The starting design was an 84-residue minibinder directed at a SWIM-type domain-containing protein from a Thermoprotei archaeon. All structures and outcomes here were computed, and none has been tested experimentally.

Target sequence: MLKRISFEDAMWIARRILAGEPPPGYEELYAAYLELRVIFDKPTSWYLRALARAIMGVRQVGRRHWLVPGIPGDHYSMYNVWLSRGGRYVCDCYGRAYGNRRSRMICTHVAAVLLTRRRDELERVLRRGHDSTRNG

Starting design: MRRRRFKLSEKKFKIIVELVRVLIRIVAKLSKSSASGEQLREAALAFVEELARILGMDEEDEQEIKRRANEWVVDILRERRRQQ

This is the structural model for those sequences.
Amino acid sequence: MLKRISFEDAMWIARRILAGEPPPGYEELYAAYLELRVIFDKPTSWYLRALARAIMGVRQVGRRHWLVPGIPGDHYSMYNVWLSRGGRYVCDCYGRAYGNRRSRMICTHVAAVLLTRRRDELERVLRRGHDSTRNG
Amino acid sequence: MRRRRFKLSEKKFKIIVELVRVLIRIVAKLSKSSASGEQLREAALAFVEELARILGMDEEDEQEIKRRANEWVVDILRERRRQQ
Repeated sequence: MLKRISFEDAMWIARRILAGEPPPGYEELYAAYLELRVIFDKPTSWYLRALARAIMGVRQVGRRHWLVPGIPGDHYSMYNVWLSRGGRYVCDCYGRAYGNRRSRMICTHVAAVLLTRRRDELERVLRRGHDSTRNG
Repeated sequence: MRRRRFKLSEKKFKIIVELVRVLIRIVAKLSKSSASGEQLREAALAFVEELARILGMDEEDEQEIKRRANEWVVDILRERRRQQ
């Protein structure tokens, strides 16, 4: 099992995903990315950064709390993302840049959490279906 | 305030078509030959219906994406036959 993916390797994988050519094992992340593209209208670099953070590894540290890795050019090496009881994601960067009136302006840190959660959900659904068909 | 259904932009339409295609291929790959053509088609239509609900897609766009989803299922089944 790989423990870490470097920023450089994460960017290579993310660029493959952006080109519509996910490497083996990244199909669910690619689907999650396409869903994000339908919902948001962001520049390519935004999706690239969100994907890179997800590939490097988002870590859930509480029921509603994730740690998202920083990348070169970031102000911090790690970002906190929370899911409020109202169903709104909040990130460290919201309080510094835009405040809560711009809660719909999703940052790449929240995007990385969304990508990770959806990838994991798709993986769970497909693994469950595979096991069921083997038993039938 | 009522929610209304909206026509998809050409850009969003293409992305949704690709998304449905990818989801169908993932399901088909992991189910291998155990899913019948009918089961695969039902899954494809369910994907489109869920996306249409979430995105507020108008009926014309939903039906066109369903038509294309069926074509992808046919393509997958044809490819399975060639590999036999």

The binder lay on a largely helical patch of the target and made most of its contacts through helix 1. At one end, its I15, I16 and L19 covered the target surface formed by A31, L34, E35, R37 and V38, joined at V38 by L55 from helix 2. Binder K11 formed a salt bridge with target D41, close to the like charge of R37. In the middle, binder E18 and V22 met target Y30. At the far end, binder I26 and L30 reached target L126, with a backbone hydrogen bond from L30 to target H130.

Each mutant carried two replacements in the binder and was compared with the incumbent, the best design up to that point.

## Mutant 1

With L19M and K32Y, the binder was predicted to bind far worse. L19 had rested against the target's A31, L34 and E35, while K32 had no steady contact. The mutant could not be placed with confidence, so neither the more flexible methionine nor the new aromatic ring could be singled out.

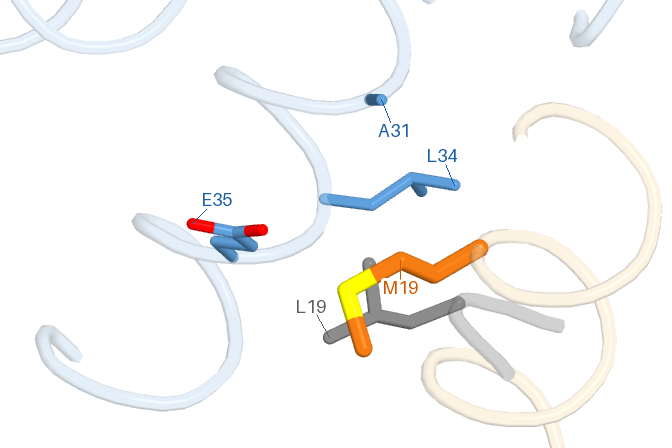
L19M beside target A31, L34 and E35, with the old side chain in gray, the new one in orange and target residues in blue. Dashes in these pictures mark polar contacts in a single prediction; only those that persist from model to model count as bonds in the text.

## Mutant 2

L19A and I26L sent computed binding sharply down. No reliable pose emerged. Alanine probably left a gap where L19 had covered target A31, L34 and E35, but the side chain facing target E27, E28 and L126 had changed shape at the same time.

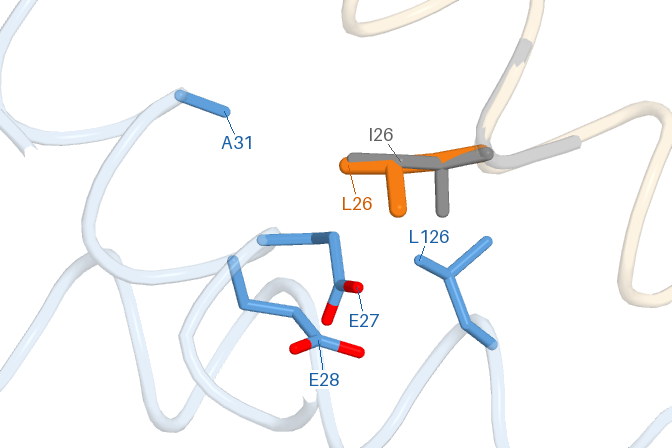
I26L with target E27, E28, A31 and L126.

## Mutant 3

Pairing L19M with I26L made the modelled interaction much weaker. Both replacements kept a hydrophobic side chain of similar size, one facing target L34 and the other target L126. Even so, the binder's position became uncertain, leaving no contacts to explain the loss.

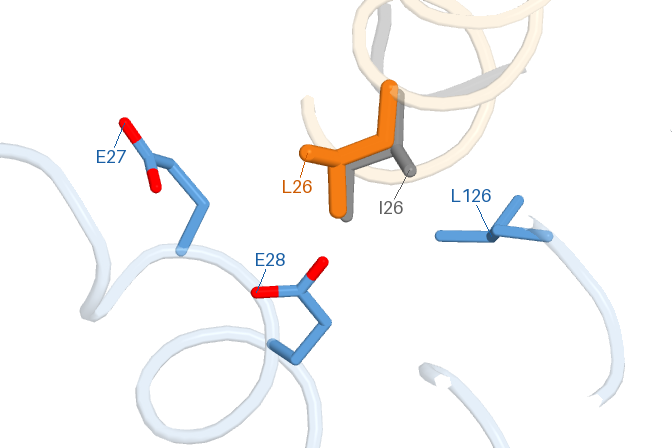
I26L near target E27, E28 and L126.

## Mutant 4

E42R and F47L left computed binding about the same, and the starting design remained the incumbent. Neither helix 2 position touched the target steadily before or after. Binder L23 and V27 picked up contacts with target L122 and L126, respectively, without evident benefit.

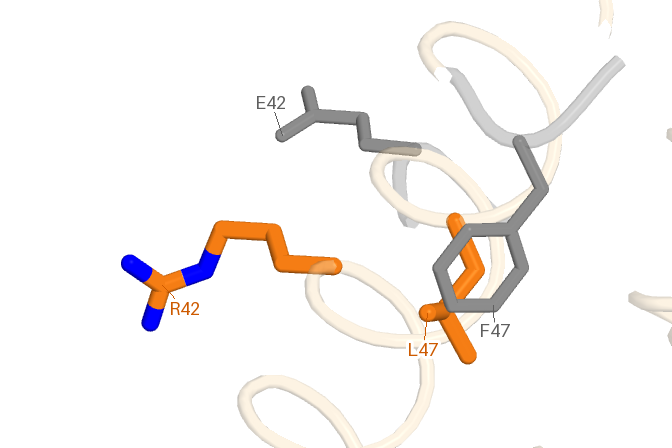
F47L and E42R, with no target residue close enough to be drawn.

## Mutant 5

The mutant carrying L19I and K32M was predicted to bind worse. Isoleucine, which branches nearer the backbone, kept target L34 and E35 but no longer reached A31. Position 32 still had no steady contact. Binder K11 lost its salt bridge to target D41, and new contacts from binder L23 and V27 did not appear to compensate.

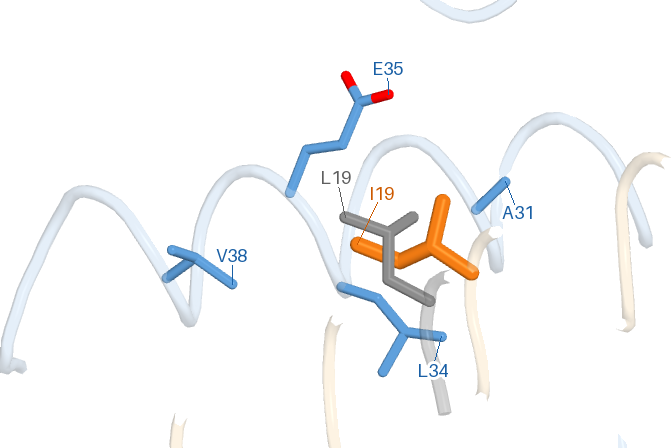
L19I among target A31, L34, E35 and V38.

## Mutant 6

After K12Y and L19E, the modelled interface deteriorated severely. K12 had only grazed target V38, whereas L19 had been well engaged. There was no dependable pose, but a carboxylate beside the target's hydrophobic L34 and acidic E35 would plausibly be costly. The tyrosine's share was unknown.

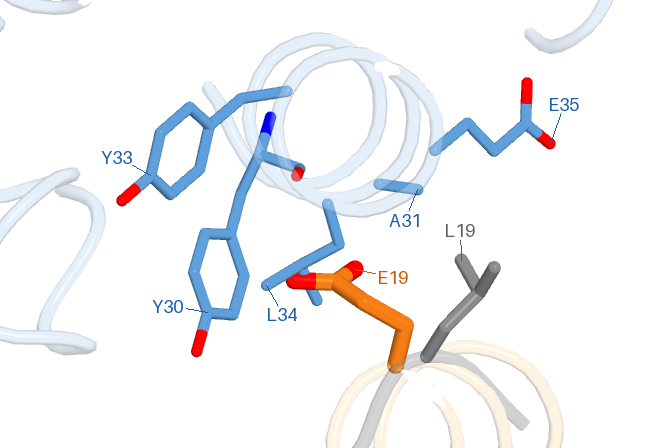
L19E laid onto the earlier design's pose, with target Y30, A31, Y33, L34 and E35.

## Mutant 7

I16L together with K32E was expected to hurt binding. Leucine lay against target V38 as isoleucine had, position 32 still made no steady contact, and binder K12 gained a hydrogen bond to the backbone of V38. These contacts did not account for the decline.

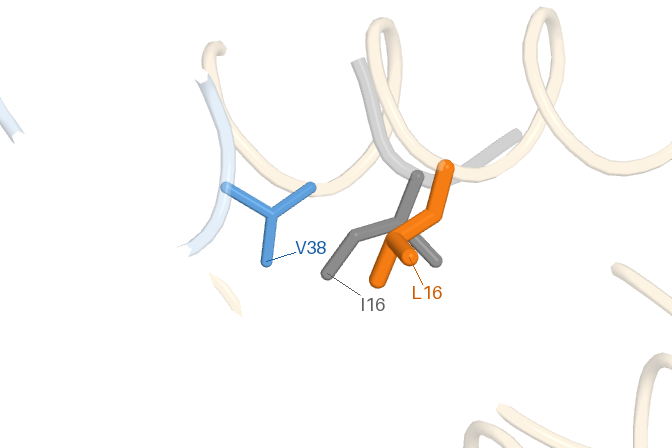
I16L next to target V38.

## Mutant 8

With L19M and I54K, the binder was predicted to bind better, and this mutant became the incumbent. Methionine retained the contacts with target A31, L34 and E35. I54 had made no steady contact, but lysine lay along target E35 and formed a salt bridge with it, despite the nearby positive charge of target R118.

Binder K12 also settled against target V38 and hydrogen-bonded to its backbone, and binder L23 reached target A31, while the bridge from K11 to target D41 was lost. Since L19M had appeared in two poor mutants, the new salt bridge was an attractive explanation, although I54K was never tested alone.

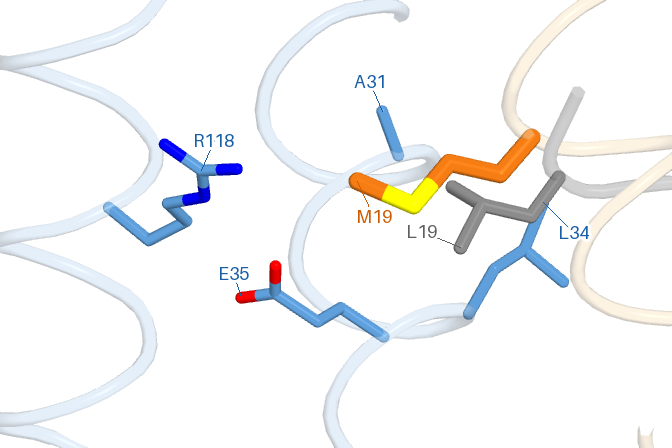
L19M with target A31, L34, E35 and R118.

## Mutant 9

R4K and Q39E made no real difference to the modelled interaction, and neither was kept. The binder's loop position 4 stayed positive and out of steady contact, while its new E39 merely brushed target T133. Both appeared peripheral to the interface.

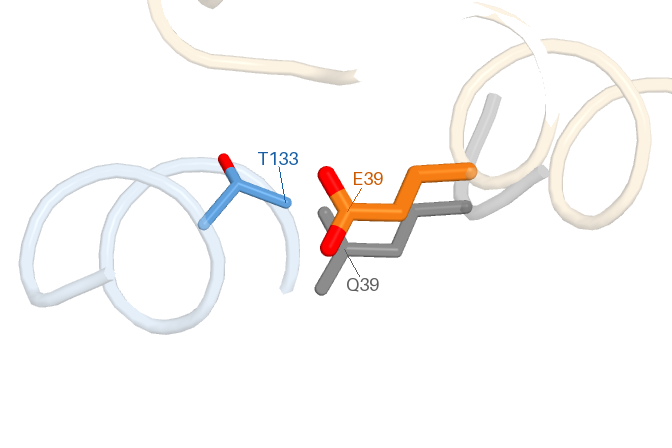
Q39E near target T133.

## Mutant 10

Computed binding fell steeply with I15N and L55K. I15 had covered target L34, R37 and V38, and L55 had covered target V38 and I39. The mutant had no convincing pose, probably because a polar and a charged group now faced a mostly hydrophobic patch from both helices.

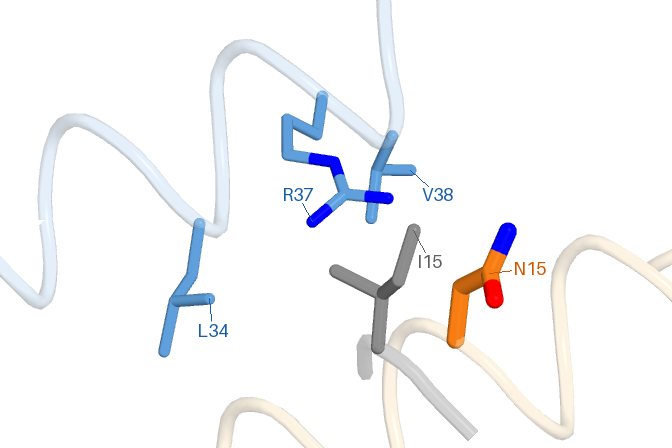
I15N facing target L34, R37 and V38.

## Mutant 11

The combination of I26A and L55V was predicted to bind much worse. Alanine kept target L126 but lost E27 and E28, and valine kept target V38 but lost I39. The hydrogen bonds from binder K12 to target V38 and from binder L30 to target H130 also disappeared. Shortening both side chains seemed to loosen the interface at both ends.

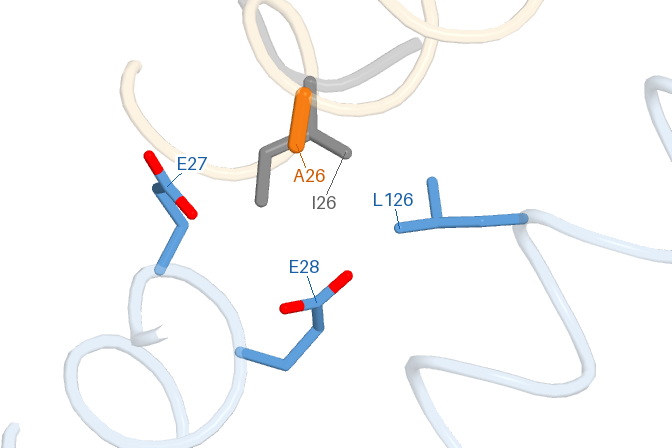
I26A with target E27, E28 and L126.

## Mutant 12

E18W and S34N weakened the modelled interaction greatly. E18 had hydrogen-bonded to target Y30 and lain against Y30 and L34, while binder S34 had no steady contact. No pose could be trusted, but tryptophan was the likelier cause, being bulky and unable to accept that hydrogen bond as a carboxylate can.

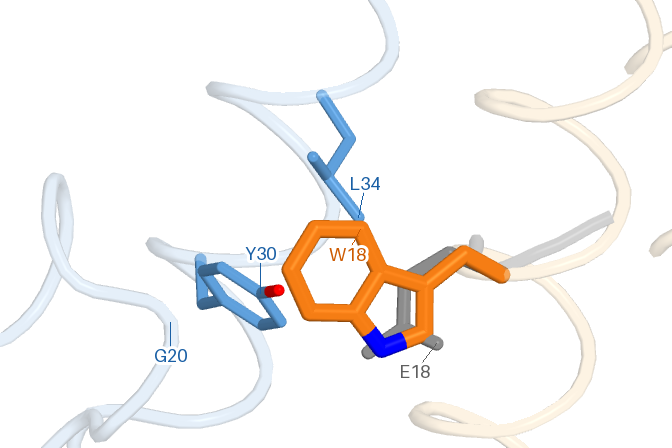
E18W beside target G20, Y30 and L34.

## Mutant 13

S31E with E50S was expected to hurt binding badly. The binder's new E31 made fuller contact with target H130 than serine had, but binder L30 lost its backbone hydrogen bond there and picked up target R127. S50 gave up a salt bridge to target R118, along with an unfavorable approach to E121. Binder E18 also stopped packing against target Y30, and M19 against target A31, suggesting a disturbance well beyond the replaced residues.

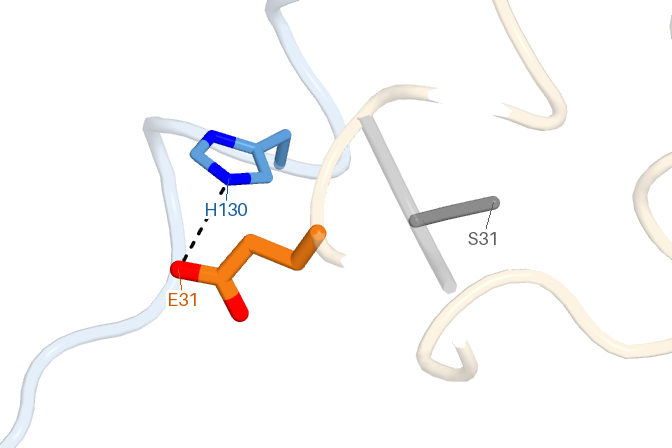
S31E next to target H130.

## Mutant 14

The modelled interface deteriorated sharply under I16Q and L23K. I16 had touched target V38, and L23 had bridged target A31 and L122. The binder no longer found a well-defined position, consistent with the cost of putting an amide and a charge against nonpolar surfaces.

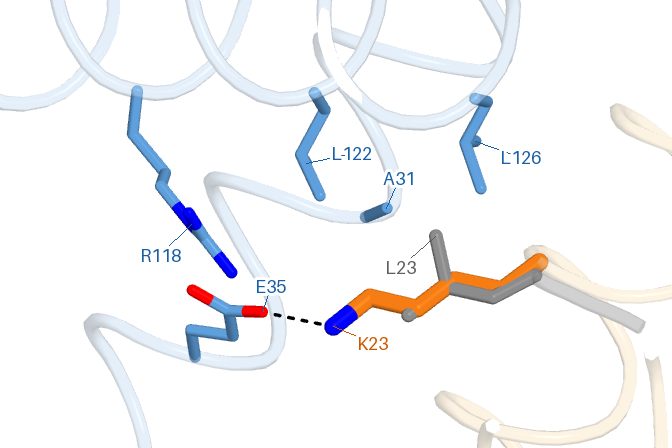
L23K amid target A31, E35, R118, L122 and L126.

## Mutant 15

I15Q and F47R drove computed binding far down. Glutamine only skimmed target R37 and V38 and lost L34. Arginine traded the phenylalanine's contact with target L126 for salt bridges to target E35 and E121, while pressing against the like-charged R118. The binder shifted, and its E18 let go of target Y30. The added salt bridges apparently could not make up for the lost packing.

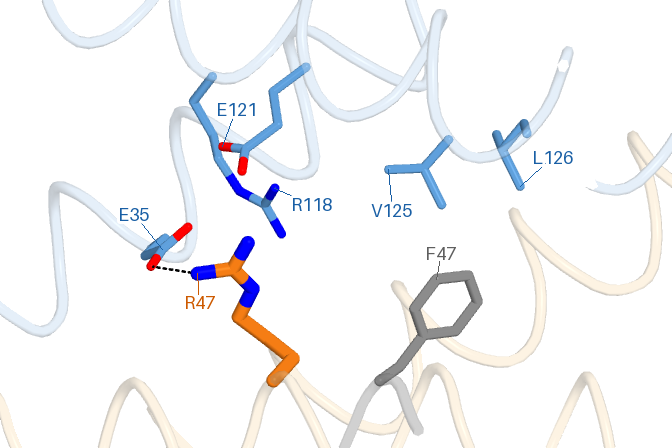
F47R with target E35, R118, E121, V125 and L126.

## Mutant 16

A binder bearing E18S and K54D was predicted to bind far worse. Its placement was unreliable, and either replacement offered a possible reason. Serine was probably too short to reproduce the contacts with target Y30 and L34, and aspartate put a negative charge where lysine had paired with target E35.

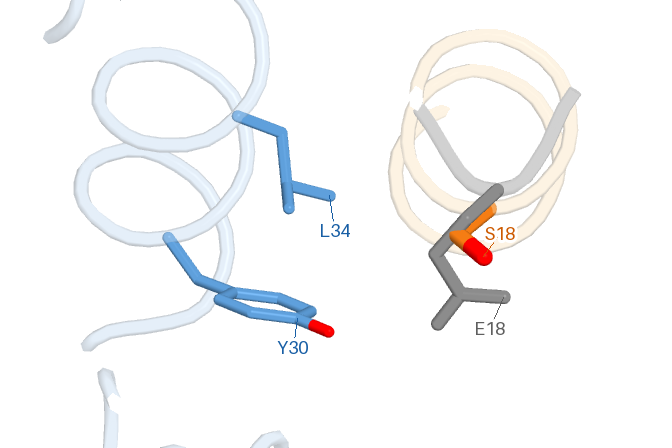
E18S near target Y30 and L34.

## Mutant 17

M19I and I26H left the modelled interaction essentially unchanged, so the incumbent stood. Isoleucine again missed target A31. Histidine kept target E27 and L126 and hydrogen-bonded to E28, suggesting that this partly acidic site could accept a polar ring. Binder L51 gained a contact with target E35, while K12 and L30 lost their hydrogen bonds and L30 left target L126. Gains and losses may have cancelled.

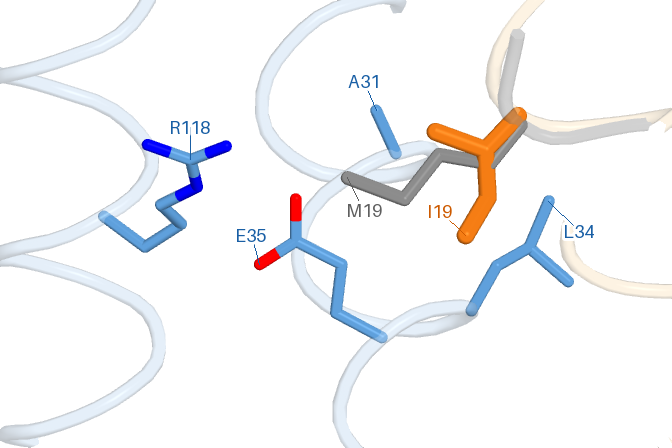
M19I with target A31, L34, E35 and R118.

## Mutant 18

With S31D and K54F, the modelled interaction became much weaker. Binder S31 had been in only slight contact with target H130, and K54 had supplied the salt bridge to target E35, which phenylalanine could not form. Without a credible pose the effects were inseparable, particularly as an acid at position 31 had also featured in mutant 13.

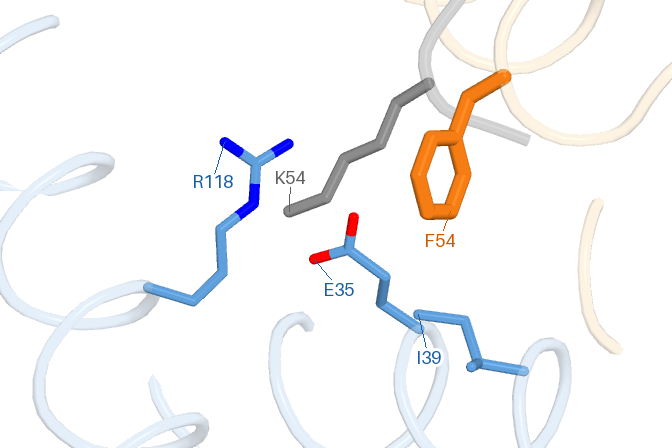
K54F among target E35, I39 and R118.

## Mutant 19

I26L and V27A raised computed binding, and both were carried forward. Leucine met the same target residues as isoleucine, E27, E28 and L126, while alanine retained only a trace of valine's contact with L126. Binder F47 stopped packing against L126, and binder L30 against target H130. The contacts did not explain the gain. The smaller neighbor may have let leucine sit better, but I26L had not been isolated here or in mutants 2 and 3.

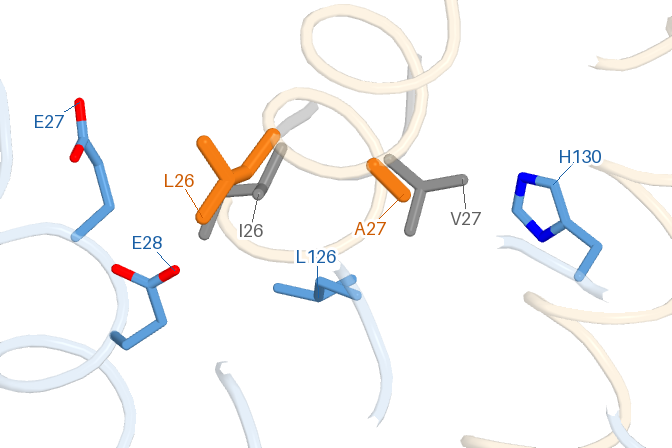
I26L and V27A with target E27, E28, L126 and H130.

## What the predictions favored

Mutant 19 was the best design overall. It carried L19M, I26L, V27A and I54K, had a confidently modelled interface, and was predicted to bind far better than the start.

Final design: MRRRRFKLSEKKFKIIVEMVRVLIRLAAKLSKSSASGEQLREAALAFVEELARKLGMDEEDEQEIKRRANEWVVDILRERRRQQ

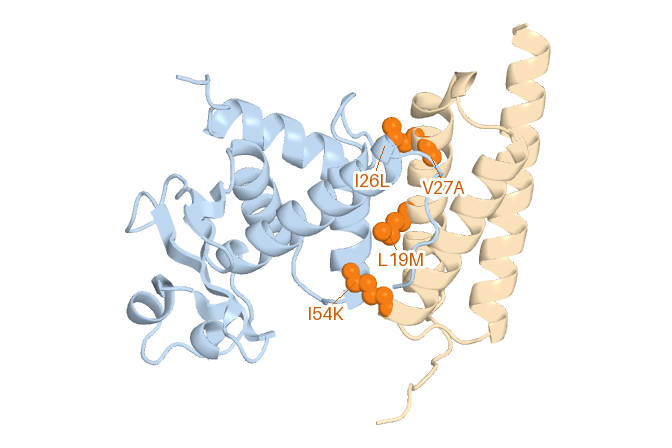
The final complex, with the target in pale blue, the binder in pale orange and side chains that differ from the start as orange spheres.

The predictions favored a continuous hydrophobic face. Binder I15, I16, M19 and L55 covered the target patch running from A31 through L34 and V38 to I39. Binder L23, L26, L30 and F47 extended that cover to target L122 and L126. Position 19 accepted leucine, methionine or isoleucine depending on the accompanying residues. Position 26 seemed to need some bulk, though it tolerated histidine in one pairing, and position 27 could be small.

Around that face, the favored polar contacts were binder E18 to target Y30, with V22 packed alongside, binder K54 to target E35, and binder K12 to the backbone of target V38. The salt bridge from K11 to target D41 appeared dispensable.

The predictions argued against polar or charged side chains at binder positions 15, 16, 19, 23 and 55, against shrinking 19, 26 or 55, and against giving up E18 or K54. Acids at 31, serine at 50 and arginine at 47 also appeared only in poor mutants. Because replacements always came in pairs, each of these cautions remained an inference, and even conservative replacements fared very differently with different partners.